# Swapping side chains on a minibinder for nucleoid-associated protein KBF38_09305

The target is nucleoid-associated protein KBF38_09305: MQPDINQMMRSVQKAQQELLKAQDELAKATVEGSAGGGAVKVVCAGNFQFQAIKIQAEAVDVNDMGMLEDLILTAINDATKKAQEMGEKKMANSMKGVSLPPGLGF

The starting binder is an 88-residue miniprotein: MSEFLKIAEKVLKKSDKLREELREKGMDDIVEEYSKVHEEVKEGYEEYKEAEEKGEPIPLEKYSEWLIVLIKLALMNEYFEALLEEQQ

Predicted starting complex, target first:
Amino acid sequence: MQPDINQMMRSVQKAQQELLKAQDELAKATVEGSAGGGAVKVVCAGNFQFQAIKIQAEAVDVNDMGMLEDLILTAINDATKKAQEMGEKKMANSMKGVSLPPGLGF
Amino acid sequence: MSEFLKIAEKVLKKSDKLREELREKGMDDIVEEYSKVHEEVKEGYEEYKEAEEKGEPIPLEKYSEWLIVLIKLALMNEYFEALLEEQQ
Repeated sequence: MQPDINQMMRSVQKAQQELLKAQDELAKATVEGSAGGGAVKVVCAGNFQFQAIKIQAEAVDVNDMGMLEDLILTAINDATKKAQEMGEKKMANSMKGVSLPPGLGF
Repeated sequence: MSEFLKIAEKVLKKSDKLREELREKGMDDIVEEYSKVHEEVKEGYEEYKEAEEKGEPIPLEKYSEWLIVLIKLALMNEYFEALLEEQQ
């Protein structure tokens, strides 16, 4: 197979365009993190902007605010993890239309 | 381990092998340019790994930049592998 440096440069440019498009789409997408079986839910955009939190009244024990604080942190971390995974998956999927080397297993 | 880290490790290992072969053929100027891209990928790999260990999110722009450099290195691997095969 004859190597072609110009085709390589075009593939890089195409990849860059697709990744920028994916970033724009991710800013509009959301995920939901949760803790305590849904007692606390947090909504986060793909660009890590937090948009909402919902706390079930049943999760609130004024004699144990530490438990609520832990549930909130857990829900935030869950939302962040899901947003990260959504971002990586979206960018990988956007690369399927780009001429990429074998073994670059996006 | 994340998919990004798995892929980057494979691309970096292949780059190491091909750069050694090119160096053995006396193509030092080419190896120097190839190594610059390799080091950029290695930096992104280490930053990703550190962020993952700390539980920190990675900004989309930074992840995107790391993907571009990784794609570059993978394409260079294909290019130089083909070049080395033509010399047999």

Every structure and binding outcome here comes from computation, not from experiment.

## The binder's loop and third helix

The first candidate carries I58V and E78T. The binder's Ile58, in a loop, makes a backbone hydrogen bond to target Gln84, while Glu78 on helix 3 rests against target Pro101. For predicted binding, the pair is harmful. Both shorter residues only graze the target, suggesting lost reach. The starting design remains the parent, the one new swaps are made on.

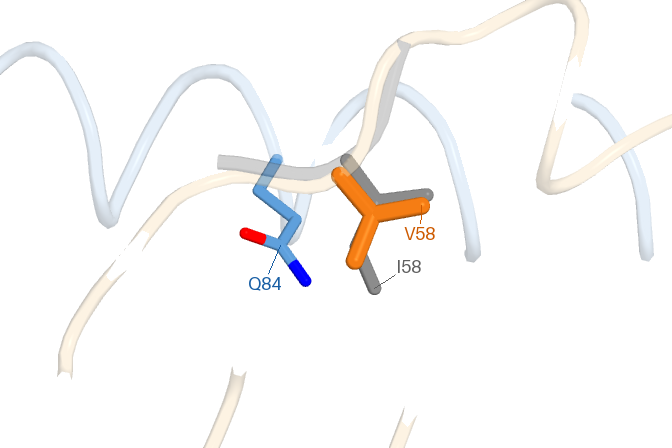
I58V beside target Gln84, with the old side chain gray, the new one orange and the target blue. Throughout, dashed lines are the polar contacts of just the one model drawn; the description keeps to bonds found in a majority of the models.

Next come V11L on helix 1 and L70F on helix 3. The binder's Val11 brushes target Leu104, and its Leu70 packs against it. The modeled hold gets looser. Both replacements merely skim that leucine, so the added bulk seems to buy no packing.

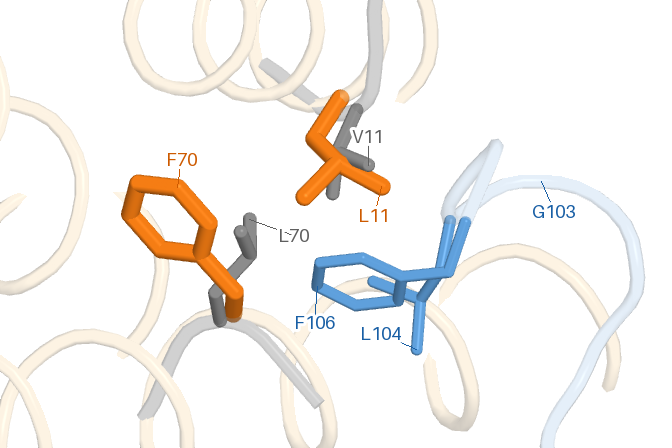
L70F and V11L near target Gly103, Leu104 and Phe106.

L60V and I68V trim helix 3, where Leu60 contacts target Leu26, Asn47 and Met91, and Ile68 contacts target Ala15, Gln16 and Leu19. The computed verdict is a gain, and this becomes the parent. Val60 touches the target only lightly and Val68 keeps just target Gln16, so the contacts don't explain the improvement.

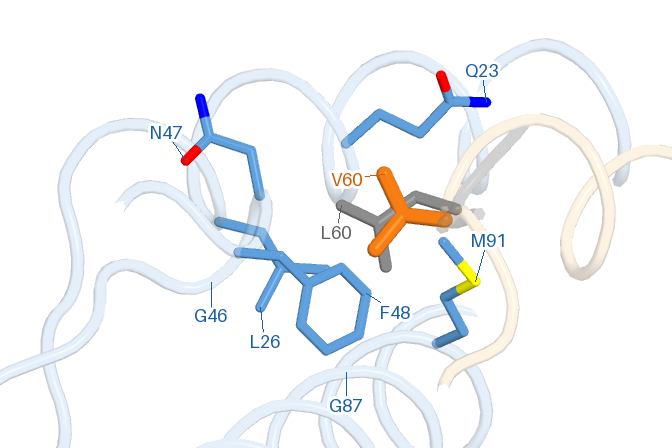
L60V among target Gln23, Leu26, Asn47, Phe48 and Met91.

S64A and A74I follow. The binder's Ser64 hydrogen-bonds to target Gln23, and its Ala74 sits on target Leu104. The model suggests weaker binding than the parent's. Ile74 adds target Pro101 and Phe106, but Ala64 has no hydroxyl for the hydrogen bond, a loss that may outweigh the extra packing.

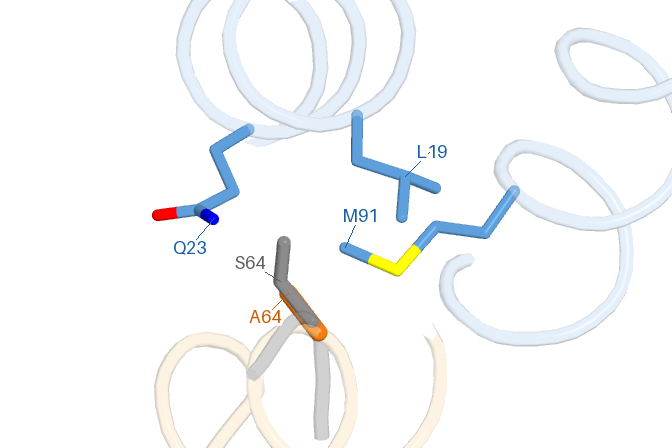
S64A with target Leu19, Gln23 and Met91.

Another candidate combines P57I, V60L and E86I. The loop's Pro57 lies on target Phe48 and Thr80, Val60 makes glancing contacts, and Glu86 meets target Gln2. The trio hurts predicted binding. All three new residues pack more widely, with Leu60 back on target Leu26 and Met91. Losing proline's rigidity or restoring leucine's bulk could be responsible.

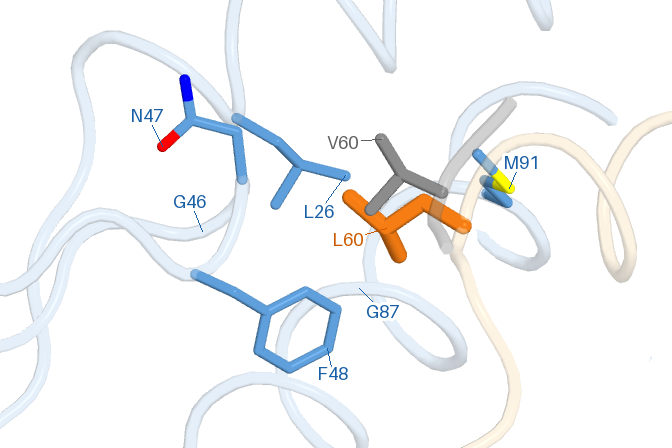
V60L among target Leu26, Phe48, Gly87 and Met91.

L67E and E86R replace the binder's Leu67, nestled against target Leu19, Met91 and Phe106, and its Glu86, beside target Gln2. The predicted hold is far looser, and the binder can no longer be placed reliably. Burying a carboxylate among oily side chains is costly, making L67E the likelier cause.

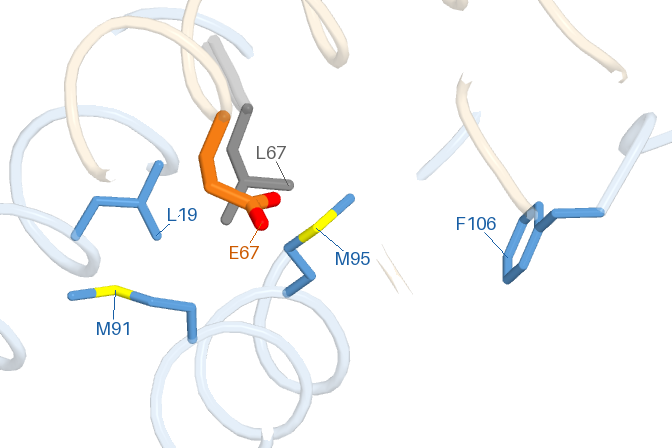
L67E with target Leu19, Met91, Met95 and Phe106.

## Helices 1 and 2 alongside helix 3

Y48Q, E56V and K72L arrive together. Tyr48 on helix 2 hydrogen-bonds to target Glu88, the loop's Glu56 grazes target Gln84, and Lys72 on helix 3 leans on target Val12. The computed verdict is neutral. Gln48 leaves the interface and the loop's hydrogen bond disappears, while Leu72 keeps the lysine's contact. New packing by the binder's Phe4 on target Ala92 and Phe106 may compensate. The parent stays.

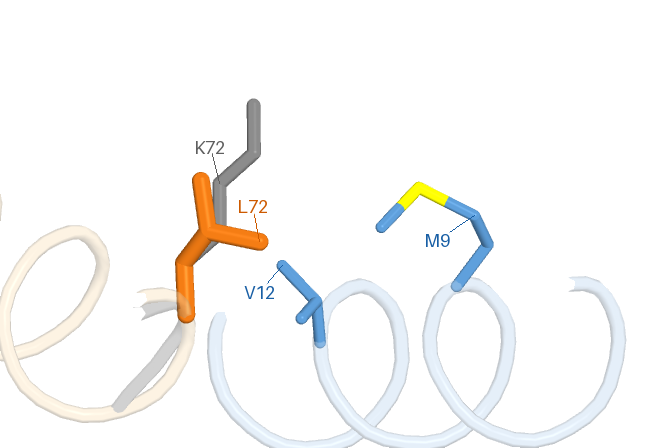
K72L beside target Met9 and Val12.

I7V and L83I alter the binder's Ile7, which packs against target Leu104 and Phe106, and its Leu83, which skims target Pro3. The modeled complex suggests little change in binding. Val7 keeps only the leucine contact and Ile83 has no lasting partner, so the lost contacts look dispensable. Neither swap is kept.

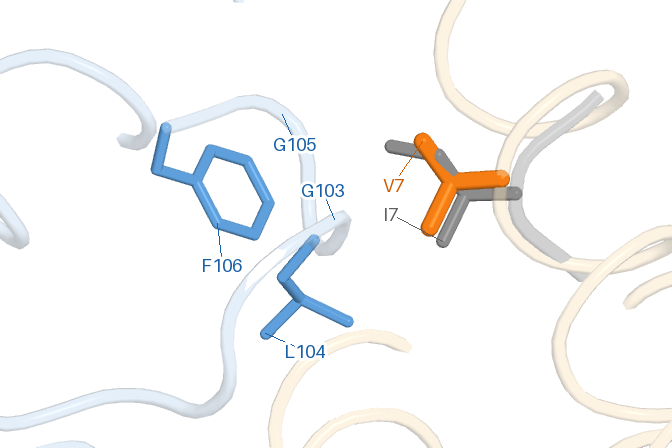
I7V near target Leu104, Gly105 and Phe106.

F4M and E61N change the binder's Phe4, which has no stable contact in the parent, and its Glu61, which brushes target Gln23. For predicted binding, they are very harmful. Met4 reaches target Phe106 as the binder's Ile7 loses it, and the binder's Tyr48 releases target Glu88. Similar losses are tolerated above, so the size of this drop is unexplained.

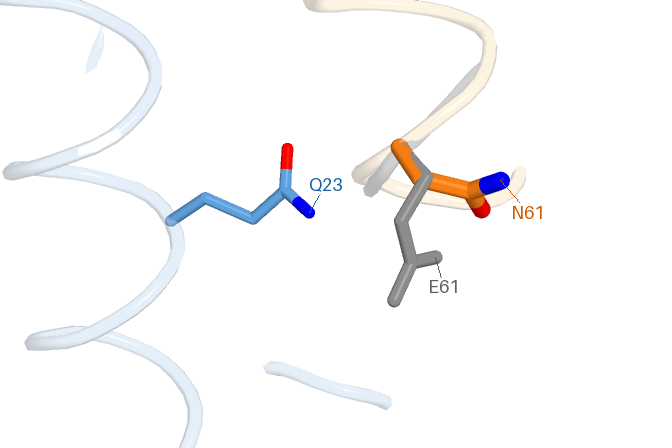
E61N beside target Gln23.

## Along helix 3, from the loop to the tip

Next are S64D, L70R and A82G. The binder's Ser64 bonds to target Gln23, Leu70 grazes target Phe106, and Ala82 rests on target Pro3. The expected hold is much looser, with no trustworthy bound arrangement. Two new charges near hydrophobic surfaces and a helix-weakening glycine could each contribute.

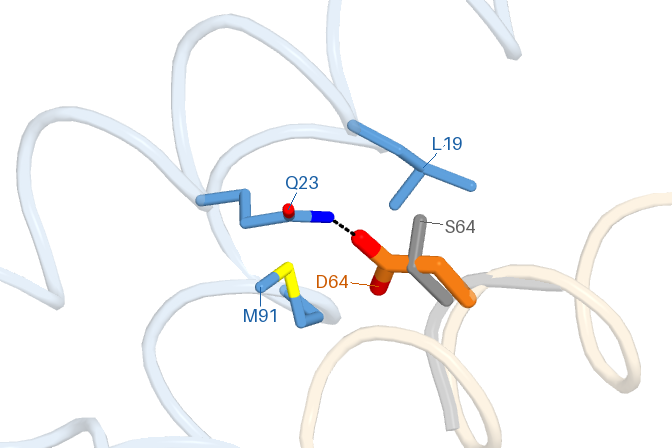
S64D with target Leu19, Gln23 and Met91.

A82T and E86D sit near the helix tip, where Ala82 touches target Pro3 and Glu86 touches target Gln2. The prediction comes out neutral, and the parent stands. Thr82 keeps the proline contact, and Asp86 hydrogen-bonds to the backbone of target Met1 and Gln2. Bonds to a probably mobile chain end may be worth little.

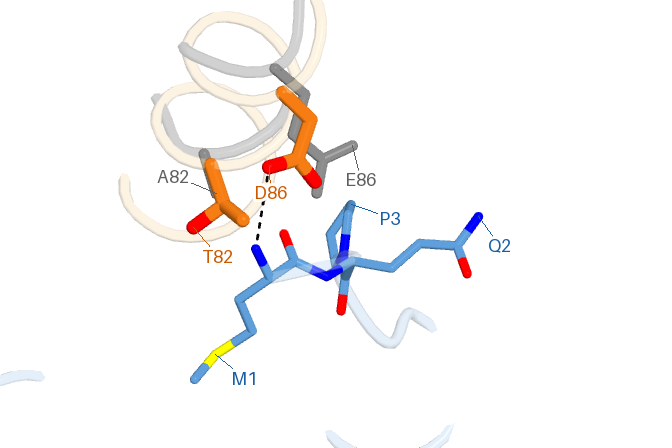
E86D and A82T near target Met1, Gln2 and Pro3.

P57S and V60Y act at the other end, where the binder's Pro57 covers target Phe48 and Thr80 and its Val60 makes only light contact. The model points to looser binding. Ser57 loses target Thr80, although Tyr60 packs broadly and bonds to the backbone of target Gln23. Again, proline loss and bulk at position 60 coincide, and either might be the cause.

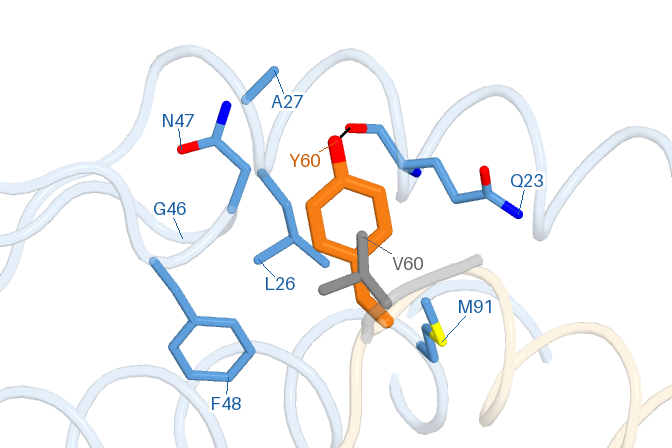
V60Y among target Gln23, Leu26, Gly46, Asn47 and Met91.

E61Y, Y79F and L83R come next. The binder's Tyr79 lies across target Pro3, Asp4 and Ile5, while its Glu61 and Leu83 skim target Gln23 and Pro3, respectively. The set harms predicted binding. Phe79 retains only faint contact and the other two add none, suggesting that the tyrosine hydroxyl helps seat the ring.

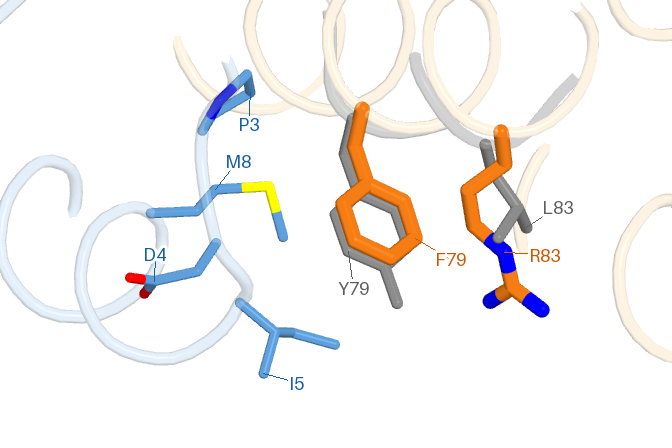
Y79F and L83R near target Pro3, Asp4, Ile5 and Met8.

P57Q, I58M and S64F replace the proline on target Phe48 and the residues hydrogen-bonded to target Gln84 and Gln23. The computed hold is far looser, and no dependable complex emerges. The loop may lose its shape, or phenylalanine may be too large for serine's site.

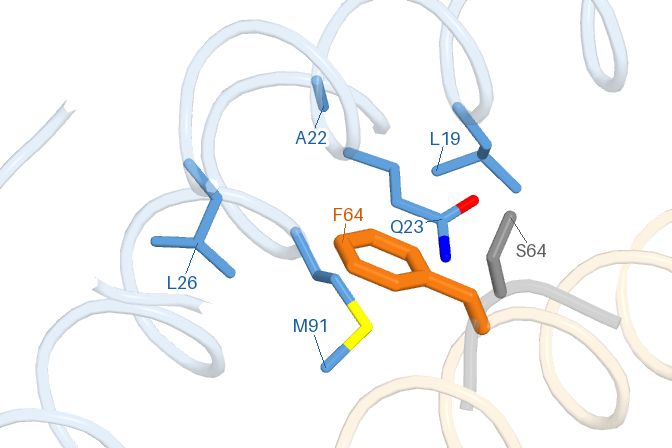
S64F among target Leu19, Ala22, Gln23, Leu26 and Met91.

L83F and E86S return to the tip, where Leu83 brushes target Pro3 and Glu86 meets target Gln2. The predicted verdict is neutral, so neither carries forward. Phe83 finds no steady partner and Ser86 hardly reaches the target, consistent with a peripheral role for both positions.

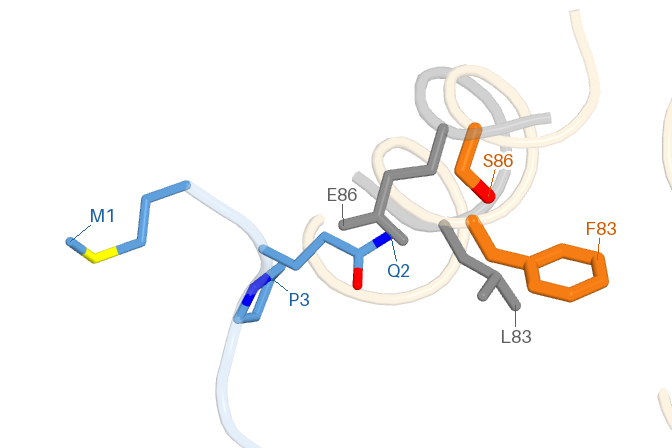
E86S and L83F near target Met1, Gln2 and Pro3.

K10A and E86L change Lys10 on helix 1, which has no regular target contact, and Glu86, again beside target Gln2. Modeled binding is essentially unchanged, and the parent remains. Ala10 stays off the interface and Leu86 only grazes it, so neither charge appears important.

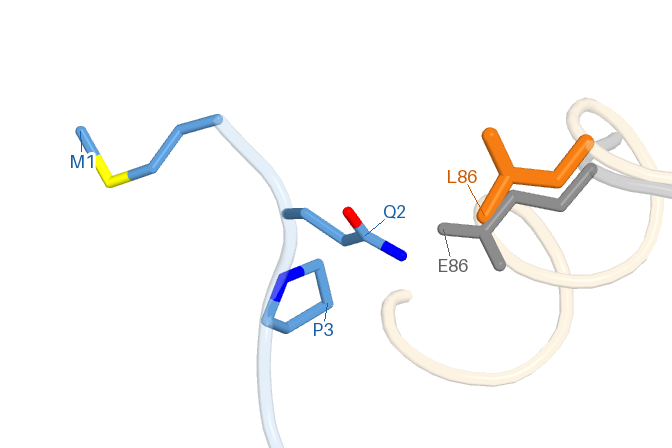
E86L beside target Met1, Gln2 and Pro3.

## The target's C-terminal loop and first helix

E3N, I7E and K72L form the next candidate. The binder's Glu3 skims target Gly105, Ile7 contacts target Leu104 and Phe106, and Lys72 lies on target Val12. For predicted binding the set is beneficial, and it becomes the parent. Asn3 meets target Phe106, Glu7 hydrogen-bonds to the backbone of target Gly105, and Leu72 spans target Met8 and Val12. Glycine leaves its backbone accessible to polar partners, which may explain the gain, though no swap is tested alone.

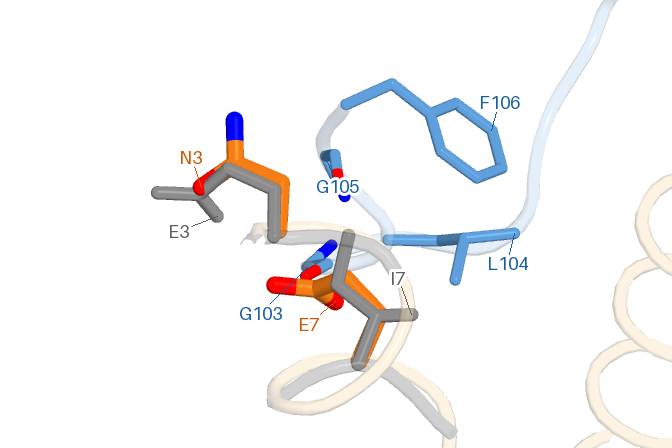
I7E and E3N near target Leu104, Gly105 and Phe106.

Y63F and E78R alter the binder's Tyr63, against target Glu88 and Met91, and its Glu78, now just brushing target Pro3, Pro101 and Pro102. The modeled hold loosens. Arg78 settles on target Pro102, but the binder's Phe63 and Tyr48 both lose target Glu88. The missing hydroxyl may have suited that polar neighbor, though the charge reversal could also matter.

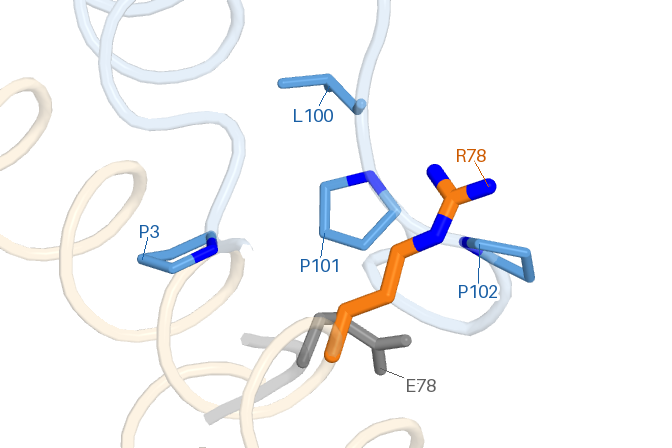
E78R with target Pro3, Leu100, Pro101 and Pro102.

E47K and L75G change Glu47 on helix 2, which lacks a stable contact, and Leu75 on helix 3, which touches target Met8 and Pro101. The computed verdict is a gain, and both are kept. Neither new residue makes firm contact. Elsewhere, the binder's Asn3 bonds to the backbone of target Gly105, and its Phe4 packs against target Glu88 and Met91 as its Tyr48 lets go. Removing bulk may allow the partners to settle differently.

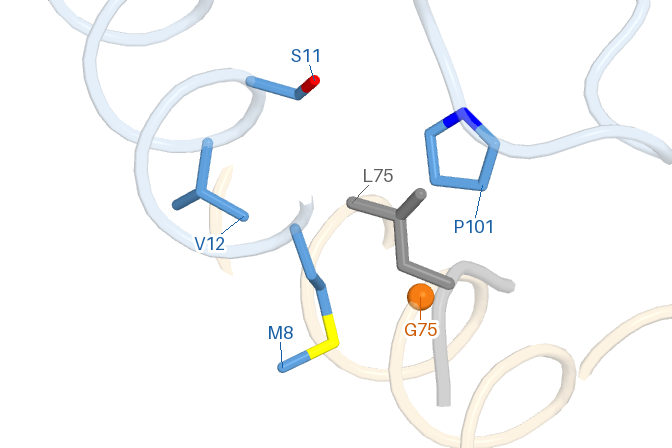
L75G among target Met8, Ser11, Val12 and Pro101.

## The whole interface

The best design carries E3N, I7E, E47K, L60V, I68V, K72L and L75G, and is predicted to bind far better than the start: MSNFLKEAEKVLKKSDKLREELREKGMDDIVEEYSKVHEEVKEGYEKYKEAEEKGEPIPVEKYSEWLVVLILLAGMNEYFEALLEEQQ

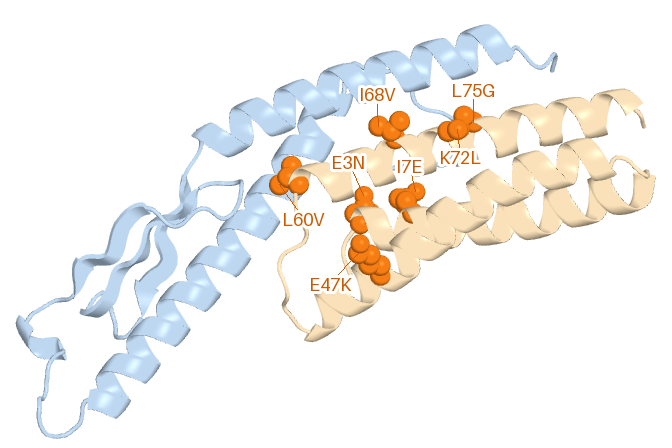
The final complex, with the target pale blue, the binder pale orange and the changed side chains as orange spheres.

The predictions favor a hydrophobic face on helix 3, with Leu67 against target Leu19 and Met91, Ile71 against the target's C-terminal loop, and Leu72 on target Val12. Around it, they favor a small hydroxyl at binder position 64 for target Gln23, tyrosines at 63 and 79, and a Pro57–Ile58 loop against target Phe48, Thr80 and Gln84. On helix 1, polar residues at 3 and 7 suit the backbone of target Gly105, alongside an aromatic Phe4.

Because the swaps come in groups, these preferences are inferences. The better models have small residues at binder positions 60, 68 and 75, and changes at 83 and 86 bring no predicted gain. The predictions argue against charges at 64, 67 and 70, and against adding bulk at 60 or 64.